Scientist: A tryptophan stands out in this site on an NTF2-like protein, our target. Its sequence is: MSDKQYPPVKQSTAQSDEEQKNVDVVKEYMRLAYSPKENKGRKTVEHLCHSDAYFIAPTTFPDCKSPQDYADSHSKVMAAVSDLHIDSYDVIFAKGGHVCLRYSASGSHVGEPHNGVEATGNKAAWHAAAIFEVQDGKIKGWIKEWDKLHMWKQLGWMKGDEYA

The 72-residue minibinder starts as: SERIERIREQLAQIIKGYEQNKGDASGDNAAEFEALLDELLRLLADPDATEEQIVAAFRRLFRRFMLITPNA

Structure prediction before any mutation:
Amino acid sequence: MSDKQYPPVKQSTAQSDEEQKNVDVVKEYMRLAYSPKENKGRKTVEHLCHSDAYFIAPTTFPDCKSPQDYADSHSKVMAAVSDLHIDSYDVIFAKGGHVCLRYSASGSHVGEPHNGVEATGNKAAWHAAAIFEVQDGKIKGWIKEWDKLHMWKQLGWMKGDEYA
Amino acid sequence: SERIERIREQLAQIIKGYEQNKGDASGDNAAEFEALLDELLRLLADPDATEEQIVAAFRRLFRRFMLITPNA
Repeated sequence: MSDKQYPPVKQSTAQSDEEQKNVDVVKEYMRLAYSPKENKGRKTVEHLCHSDAYFIAPTTFPDCKSPQDYADSHSKVMAAVSDLHIDSYDVIFAKGGHVCLRYSASGSHVGEPHNGVEATGNKAAWHAAAIFEVQDGKIKGWIKEWDKLHMWKQLGWMKGDEYA
Repeated sequence: SERIERIREQLAQIIKGYEQNKGDASGDNAAEFEALLDELLRLLADPDATEEQIVAAFRRLFRRFMLITPNA
């Protein structure tokens, strides 16, 4: 279920050319990371990232420390959620070297088994907020906040409500 | 009870998934998962353990399990 119930936020200022380029770099990174066909892991996105770039999402990705690690993780989960994609960038803007966004993503468990669970056929839709830092036209890092439990419940990777 | 049976079913799948994915987890995350698993197994074997205790241990284990698997 695509959830597009977030009312539009009226942006009060135009972005500079540099800020627009920063938005474009972030969108290209996200497109690649969320593409089951194109994402072959870190090599797919490394040209968009500083070699020492950071990624921080300790409650959902404690072992991903870079945008390159994030792409690796996505390439693996997309074996199971094989139609995973971004539906929309609900809000996205830059201020200087930071790009702030909230985006909507969806997918279905129609691919490989996930942790011993055969394809459930279930569809899921979820949202995430992120803040990227872009430096010299490349991603210096980003942070992600989202409800991972909400996604897992929809996909059928958990039963009941004991885990809540 | 029905809740305990669901926990046992999910636990079997969690253990299988952990064994398939543990090579990808950091040592600290794997150690924490294993400690939480041991505690849940202890409570499941304890005739004096309450359903509340078992559910709480399962919640901690499952949340750690979500961290050690590849994700979106």

Colleague: That is the target's Trp152, which meets the binder's third helix. Every outcome here reflects how a structure prediction sees the interface, so neither structures nor results are laboratory measurements.

Scientist: What does Q10R/G23S/N29G/N71D do?

Colleague: Computed binding goes up, making this the working design. In the binder's tail, Asp71 keeps asparagine's contacts, adding a salt bridge to target Lys148 and a hydrogen bond to Trp152. On helix 1, Arg10 trades target Lys159 for hydrogen bonds to Tyr163 and the Trp157 backbone. Binder Gly29 loses a hydrogen bond to target Asp63, and Ser23 has no lasting partner. No single change can take the credit.

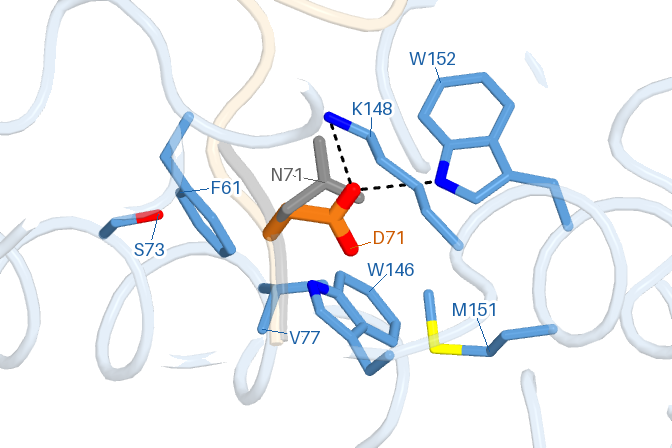
N71D near target Lys148 and Trp152, with the old side chain gray, the new one orange and target residues blue. The close-ups each come from a single predicted structure, whose polar contacts are dashed; the description keeps to bonds found in a majority of the models.

Scientist: And F58W, on helix 3?

Colleague: It scores below the working design. Phenylalanine rests against target Glu162 and Tyr163, whereas tryptophan keeps only Glu162. Binder Arg10 also loses its bond to Tyr163, so the larger ring may disturb its neighbours.

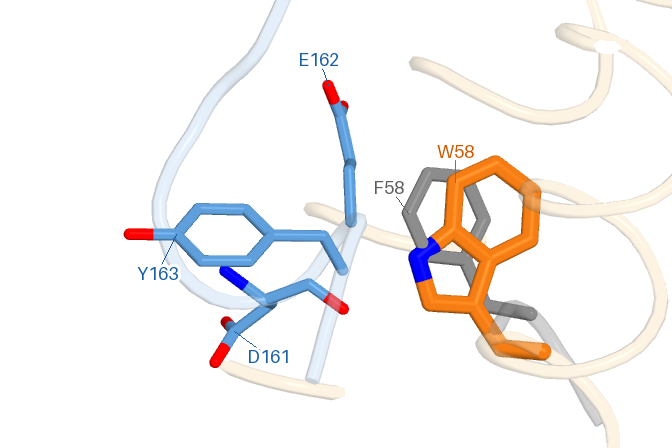
F58W beside target Asp161, Glu162 and Tyr163.

Scientist: How does R6Q/Q13F/F58H fare?

Colleague: It is predicted to bind far worse, and cannot be placed reliably. Previously, binder Arg6 paired with target Asp161 and Glu162, Gln13 lay against target Gly116, and Phe58 against target Glu162 and Tyr163. Losing positive charge beside those acids may contribute.

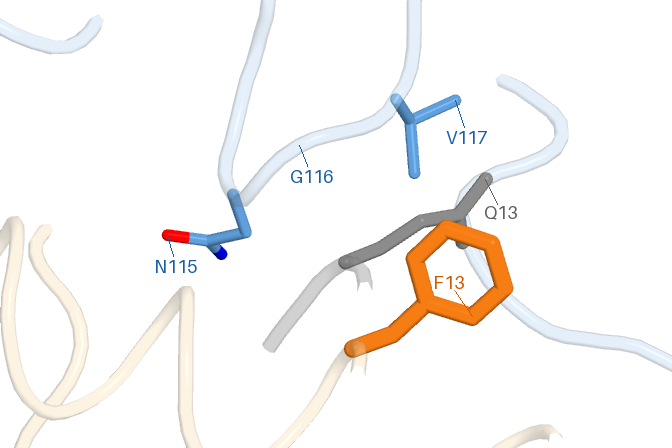
Q13F with target Asn115, Gly116 and Val117.

Scientist: What about R10E?

Colleague: Computed binding goes down sharply, leaving the binder's position uncertain. Glutamate cannot donate the hydrogen bonds arginine gave to target Trp157 and Tyr163, and the target's acidic end probably repels it.

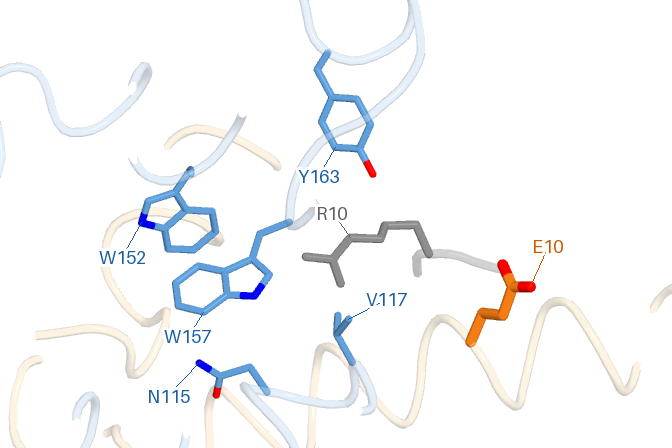
R10E laid onto the earlier pose, near target Trp157 and Tyr163.

Scientist: What happens with N21T, on helix 1?

Colleague: The modelled interaction gets weaker. Asparagine hydrogen-bonds to target Asn115, while threonine only grazes it, perhaps because its polar group has less reach.

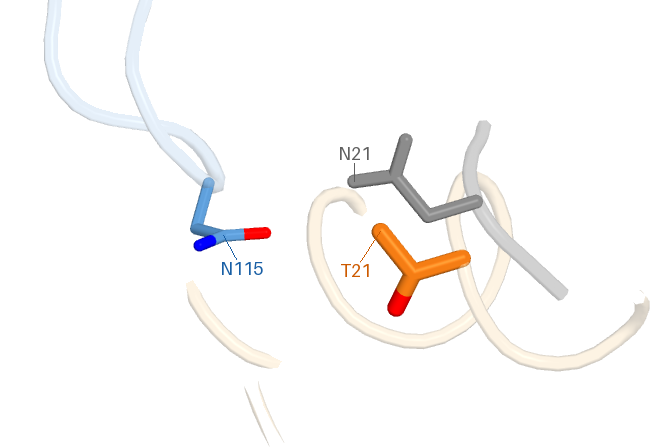
N21T beside target Asn115.

Scientist: And Y18A, on that same helix?

Colleague: This candidate scores below the working design. Neither side chain holds a target contact, so contacts don't explain it. The binder sits differently, though, suggesting that tyrosine may support its shape.

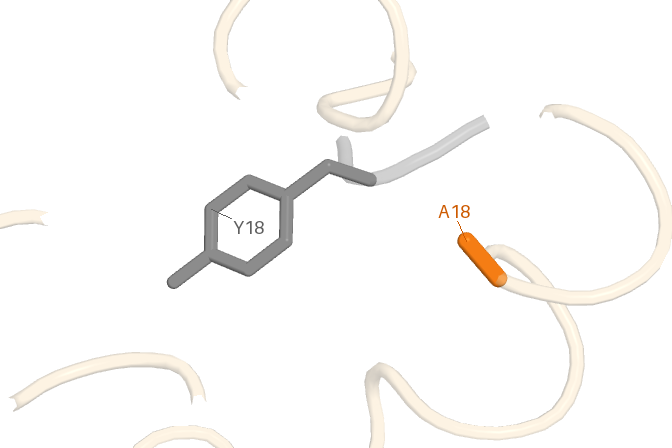
Y18A, with the old binder laid onto the new pose.

Scientist: How about D71R, in the tail?

Colleague: Computed binding goes down. Aspartate's salt bridge to target Lys148 and hydrogen bonds to Ser73 and Trp152 give way to glancing contacts. Binder Ala72 also loses backbone bonds to target Tyr34, Tyr70 and His74. A long, positive side chain beside lysine plausibly unseats the tail.

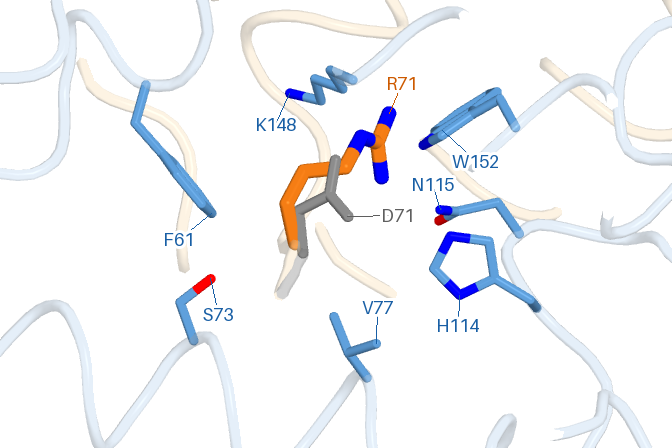
D71R among target Ser73, Lys148 and Trp152.

Scientist: What comes of D24Y/A25V/V55L?

Colleague: The modelled interaction gets much stronger, and this becomes the working design. The contacts offer little explanation. Tyr24, ending helix 1, gives up a salt bridge to target Lys76 for light contact. The adjoining loop's Val25 brushes target Asp63, and helix 3's Leu55 skims target Asp161 instead of Glu162.

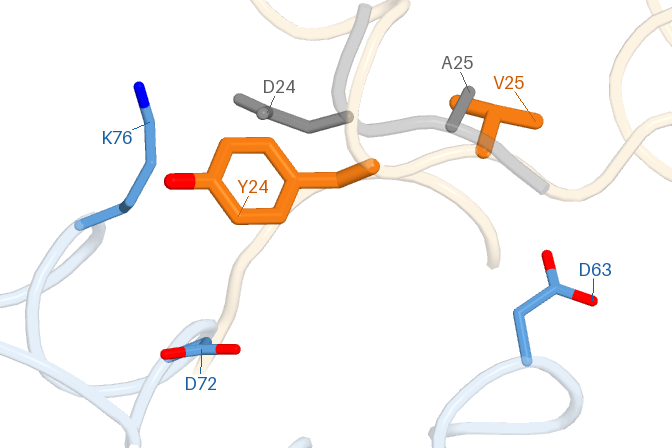
D24Y/A25V near target Asp63, Asp72 and Lys76.

Scientist: Where does R3A/R10M/Y24W/A72R land?

Colleague: It scores far below the working design, with no dependable placement. It removes the salt bridges from binder Arg3 and Arg10 to target Asp161 and Glu162, and enlarges the lightly engaged Tyr24. It also puts a long side chain where the binder's terminal Ala72 nestled against target Trp126 and Met151. Lost charge pairing or crowding could be responsible.

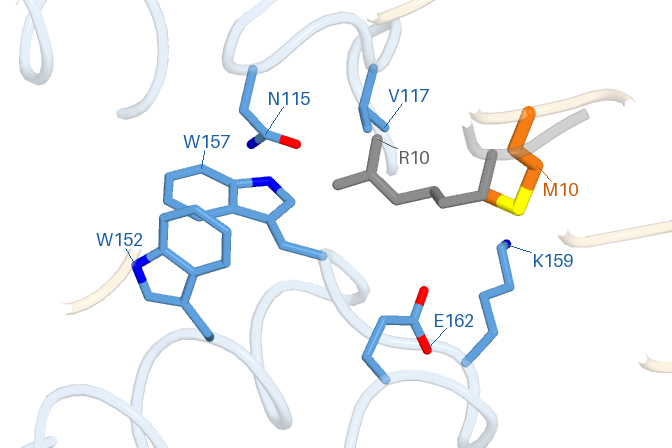
R10M laid onto the earlier pose, near target Trp157 and Glu162.

Scientist: And Y24M/F65W/L67R/A72P?

Colleague: Predicted binding is much worse, despite new contacts. Met24 leans on target Lys76, and on helix 3, Trp65 reaches target Trp152 while Arg67 exchanges target Thr60 for a bond to the Pro58 backbone. Pro72 gains nonpolar contacts but loses backbone bonds to target Tyr34 and Tyr70, which may matter more.

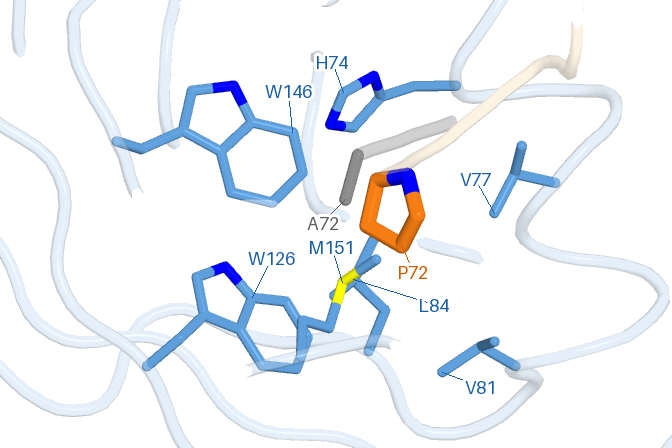
A72P among target Val77, Leu84, Trp126 and Met151.

Scientist: What does E2K do, at the start of helix 1?

Colleague: It scores above the working design and is carried forward. Neither residue steadily touches the target. Elsewhere, binder Gln20 gains a hydrogen bond to the target's Pro113 backbone, while binder Ser26 loses one to target Asp63. Lysine might suit the target's acidic end at a distance, but that is an inference.

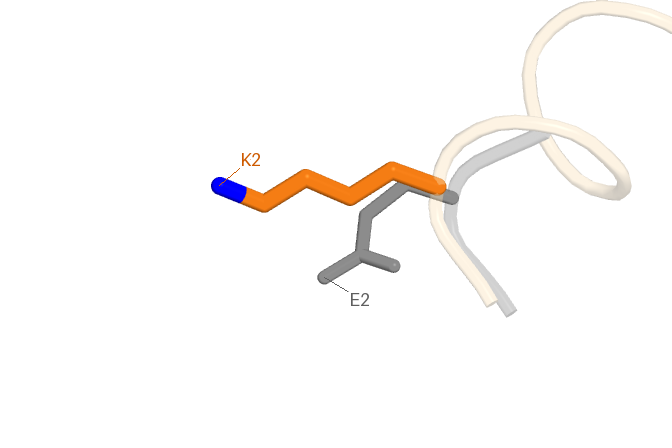
E2K, with no target residue close enough to draw.

Scientist: How does K16I/I68T/D71L turn out?

Colleague: Computed binding drops steeply. On helix 1, Ile16 replaces a salt bridge to target Glu118 with contact at Gly116, while binder position 68 stays marginal. Leu71 lies against target residues including Phe55, Phe61 and Tyr70, abandoning aspartate's bonds to Lys148 and Trp152. Nonpolar contact seems a poor substitute for these charge pairs.

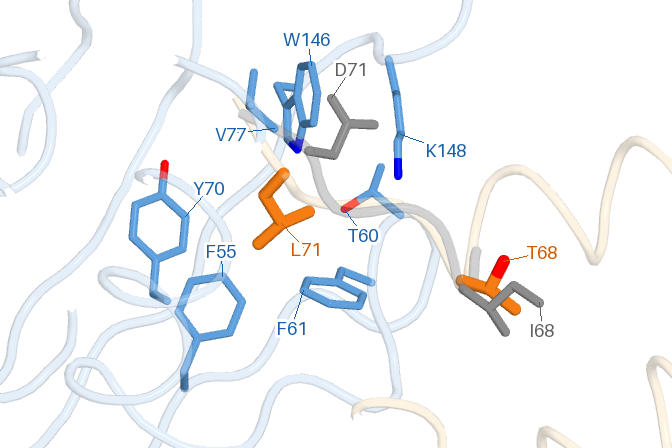
I68T/D71L with target Phe55, Phe61, Tyr70 and Lys148.

Scientist: What about R10I/F62R/D71N?

Colleague: That candidate is predicted to bind far worse, and its arrangement is unresolved. Isoleucine cannot reproduce Arg10's bonds to target Asn115, Trp157 and Glu162. Arg62 brings charge where helix 3's phenylalanine met target Trp152 and Met158, and Asn71 lacks the charge that paired with target Lys148. Any of these could contribute.

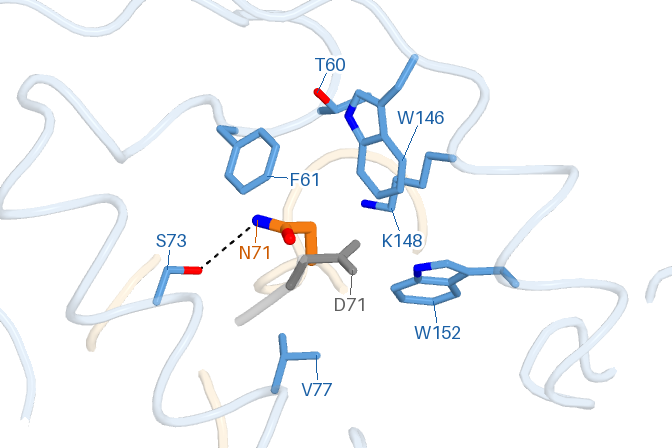
D71N near target Phe61, Lys148 and Trp152.

Scientist: And R59Y/M66H/L67G/D71N?

Colleague: The modelled interaction gets far weaker, without a trustworthy placement. On helix 3, Arg59 had bonded to the backbone of target Asp161 and Tyr163, Met66 had fitted against target Leu149, Trp152 and Met158, and Leu67 had covered target Thr60 and Pro62. Glycine may also loosen the helix, and the effect of Asn71 again can't be separated.

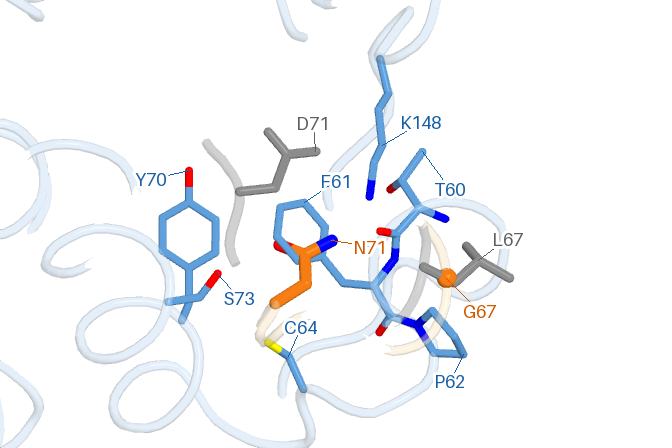
L67G/D71N laid onto the earlier pose, near target Thr60, Pro62 and Lys148.

Scientist: What happens with A72I?

Colleague: Computed binding goes down a long way. Isoleucine keeps alanine's contact with target Met151 and adds others, including Val77, Val81 and Leu84. Its backbone swaps a bond to target Tyr34 for one to His74, while binder Arg10 and Gln20 lose bonds to target Asn115 and Pro113. Accommodating the bulk may shift the binder.

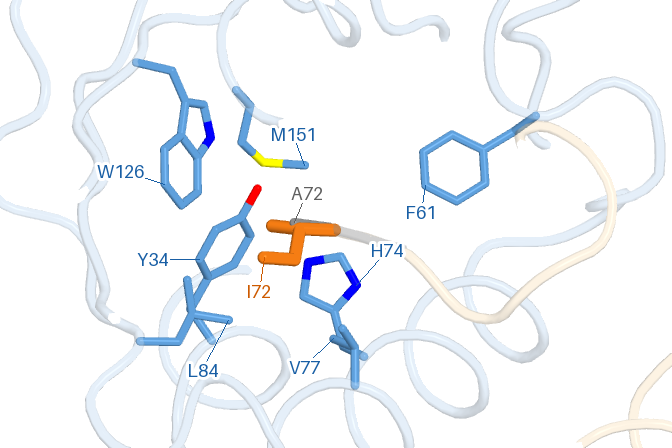
A72I among target Tyr34, His74, Val77, Leu84 and Met151.

Scientist: How does R10S/R59V/F62M/P70S do?

Colleague: It scores far below the working design, and where it sits is unclear. It removes arginines that held the target's acidic end, the ring against target Trp152, and a tail proline that met target Ser73, Lys76 and His114. Lost bonds and a floppier tail are plausible causes.

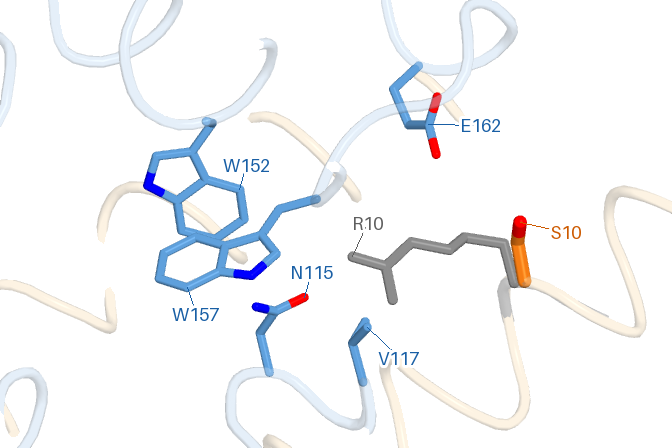
R10S laid onto the earlier pose, near target Asn115, Trp157 and Glu162.

Scientist: Which design comes out best overall?

Colleague: The one carrying E2K/Q10R/G23S/D24Y/A25V/N29G/V55L/N71D, predicted to bind far better than the start, with a confidently modelled interface: SKRIERIRERLAQIIKGYEQNKSYVSGDGAAEFEALLDELLRLLADPDATEEQILAAFRRLFRRFMLITPDA

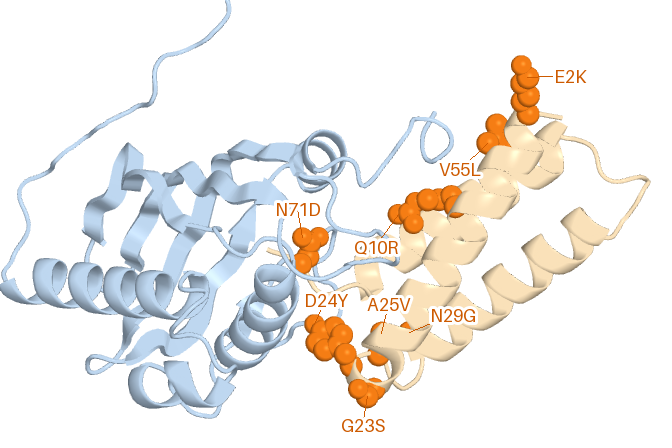
The final complex, with the target pale blue, the binder pale orange and side chains that differ from the start as orange spheres.

Scientist: So what does this target want from a binder?

Colleague: The predictions favor a tail with Asp71 paired to target Lys148, then a small Ala72 whose backbone bonds to target Tyr34, Tyr70 and Lys144. On helix 1 they favor positive charge toward target Asp161 and Glu162, especially Arg10, and keeping binder Tyr18 and Asn21. Helix 3 does better with Phe58 than with tryptophan. Evidence from grouped changes, which is less certain, supports the binder's nonpolar Phe62 and Met66 against target Trp152, along with its Arg59, Leu67 and the combination of Tyr24, Val25 and Leu55. The predictions argue against reversing the charge at binder positions 10 or 71, and against bulk at 72, even when it adds contacts.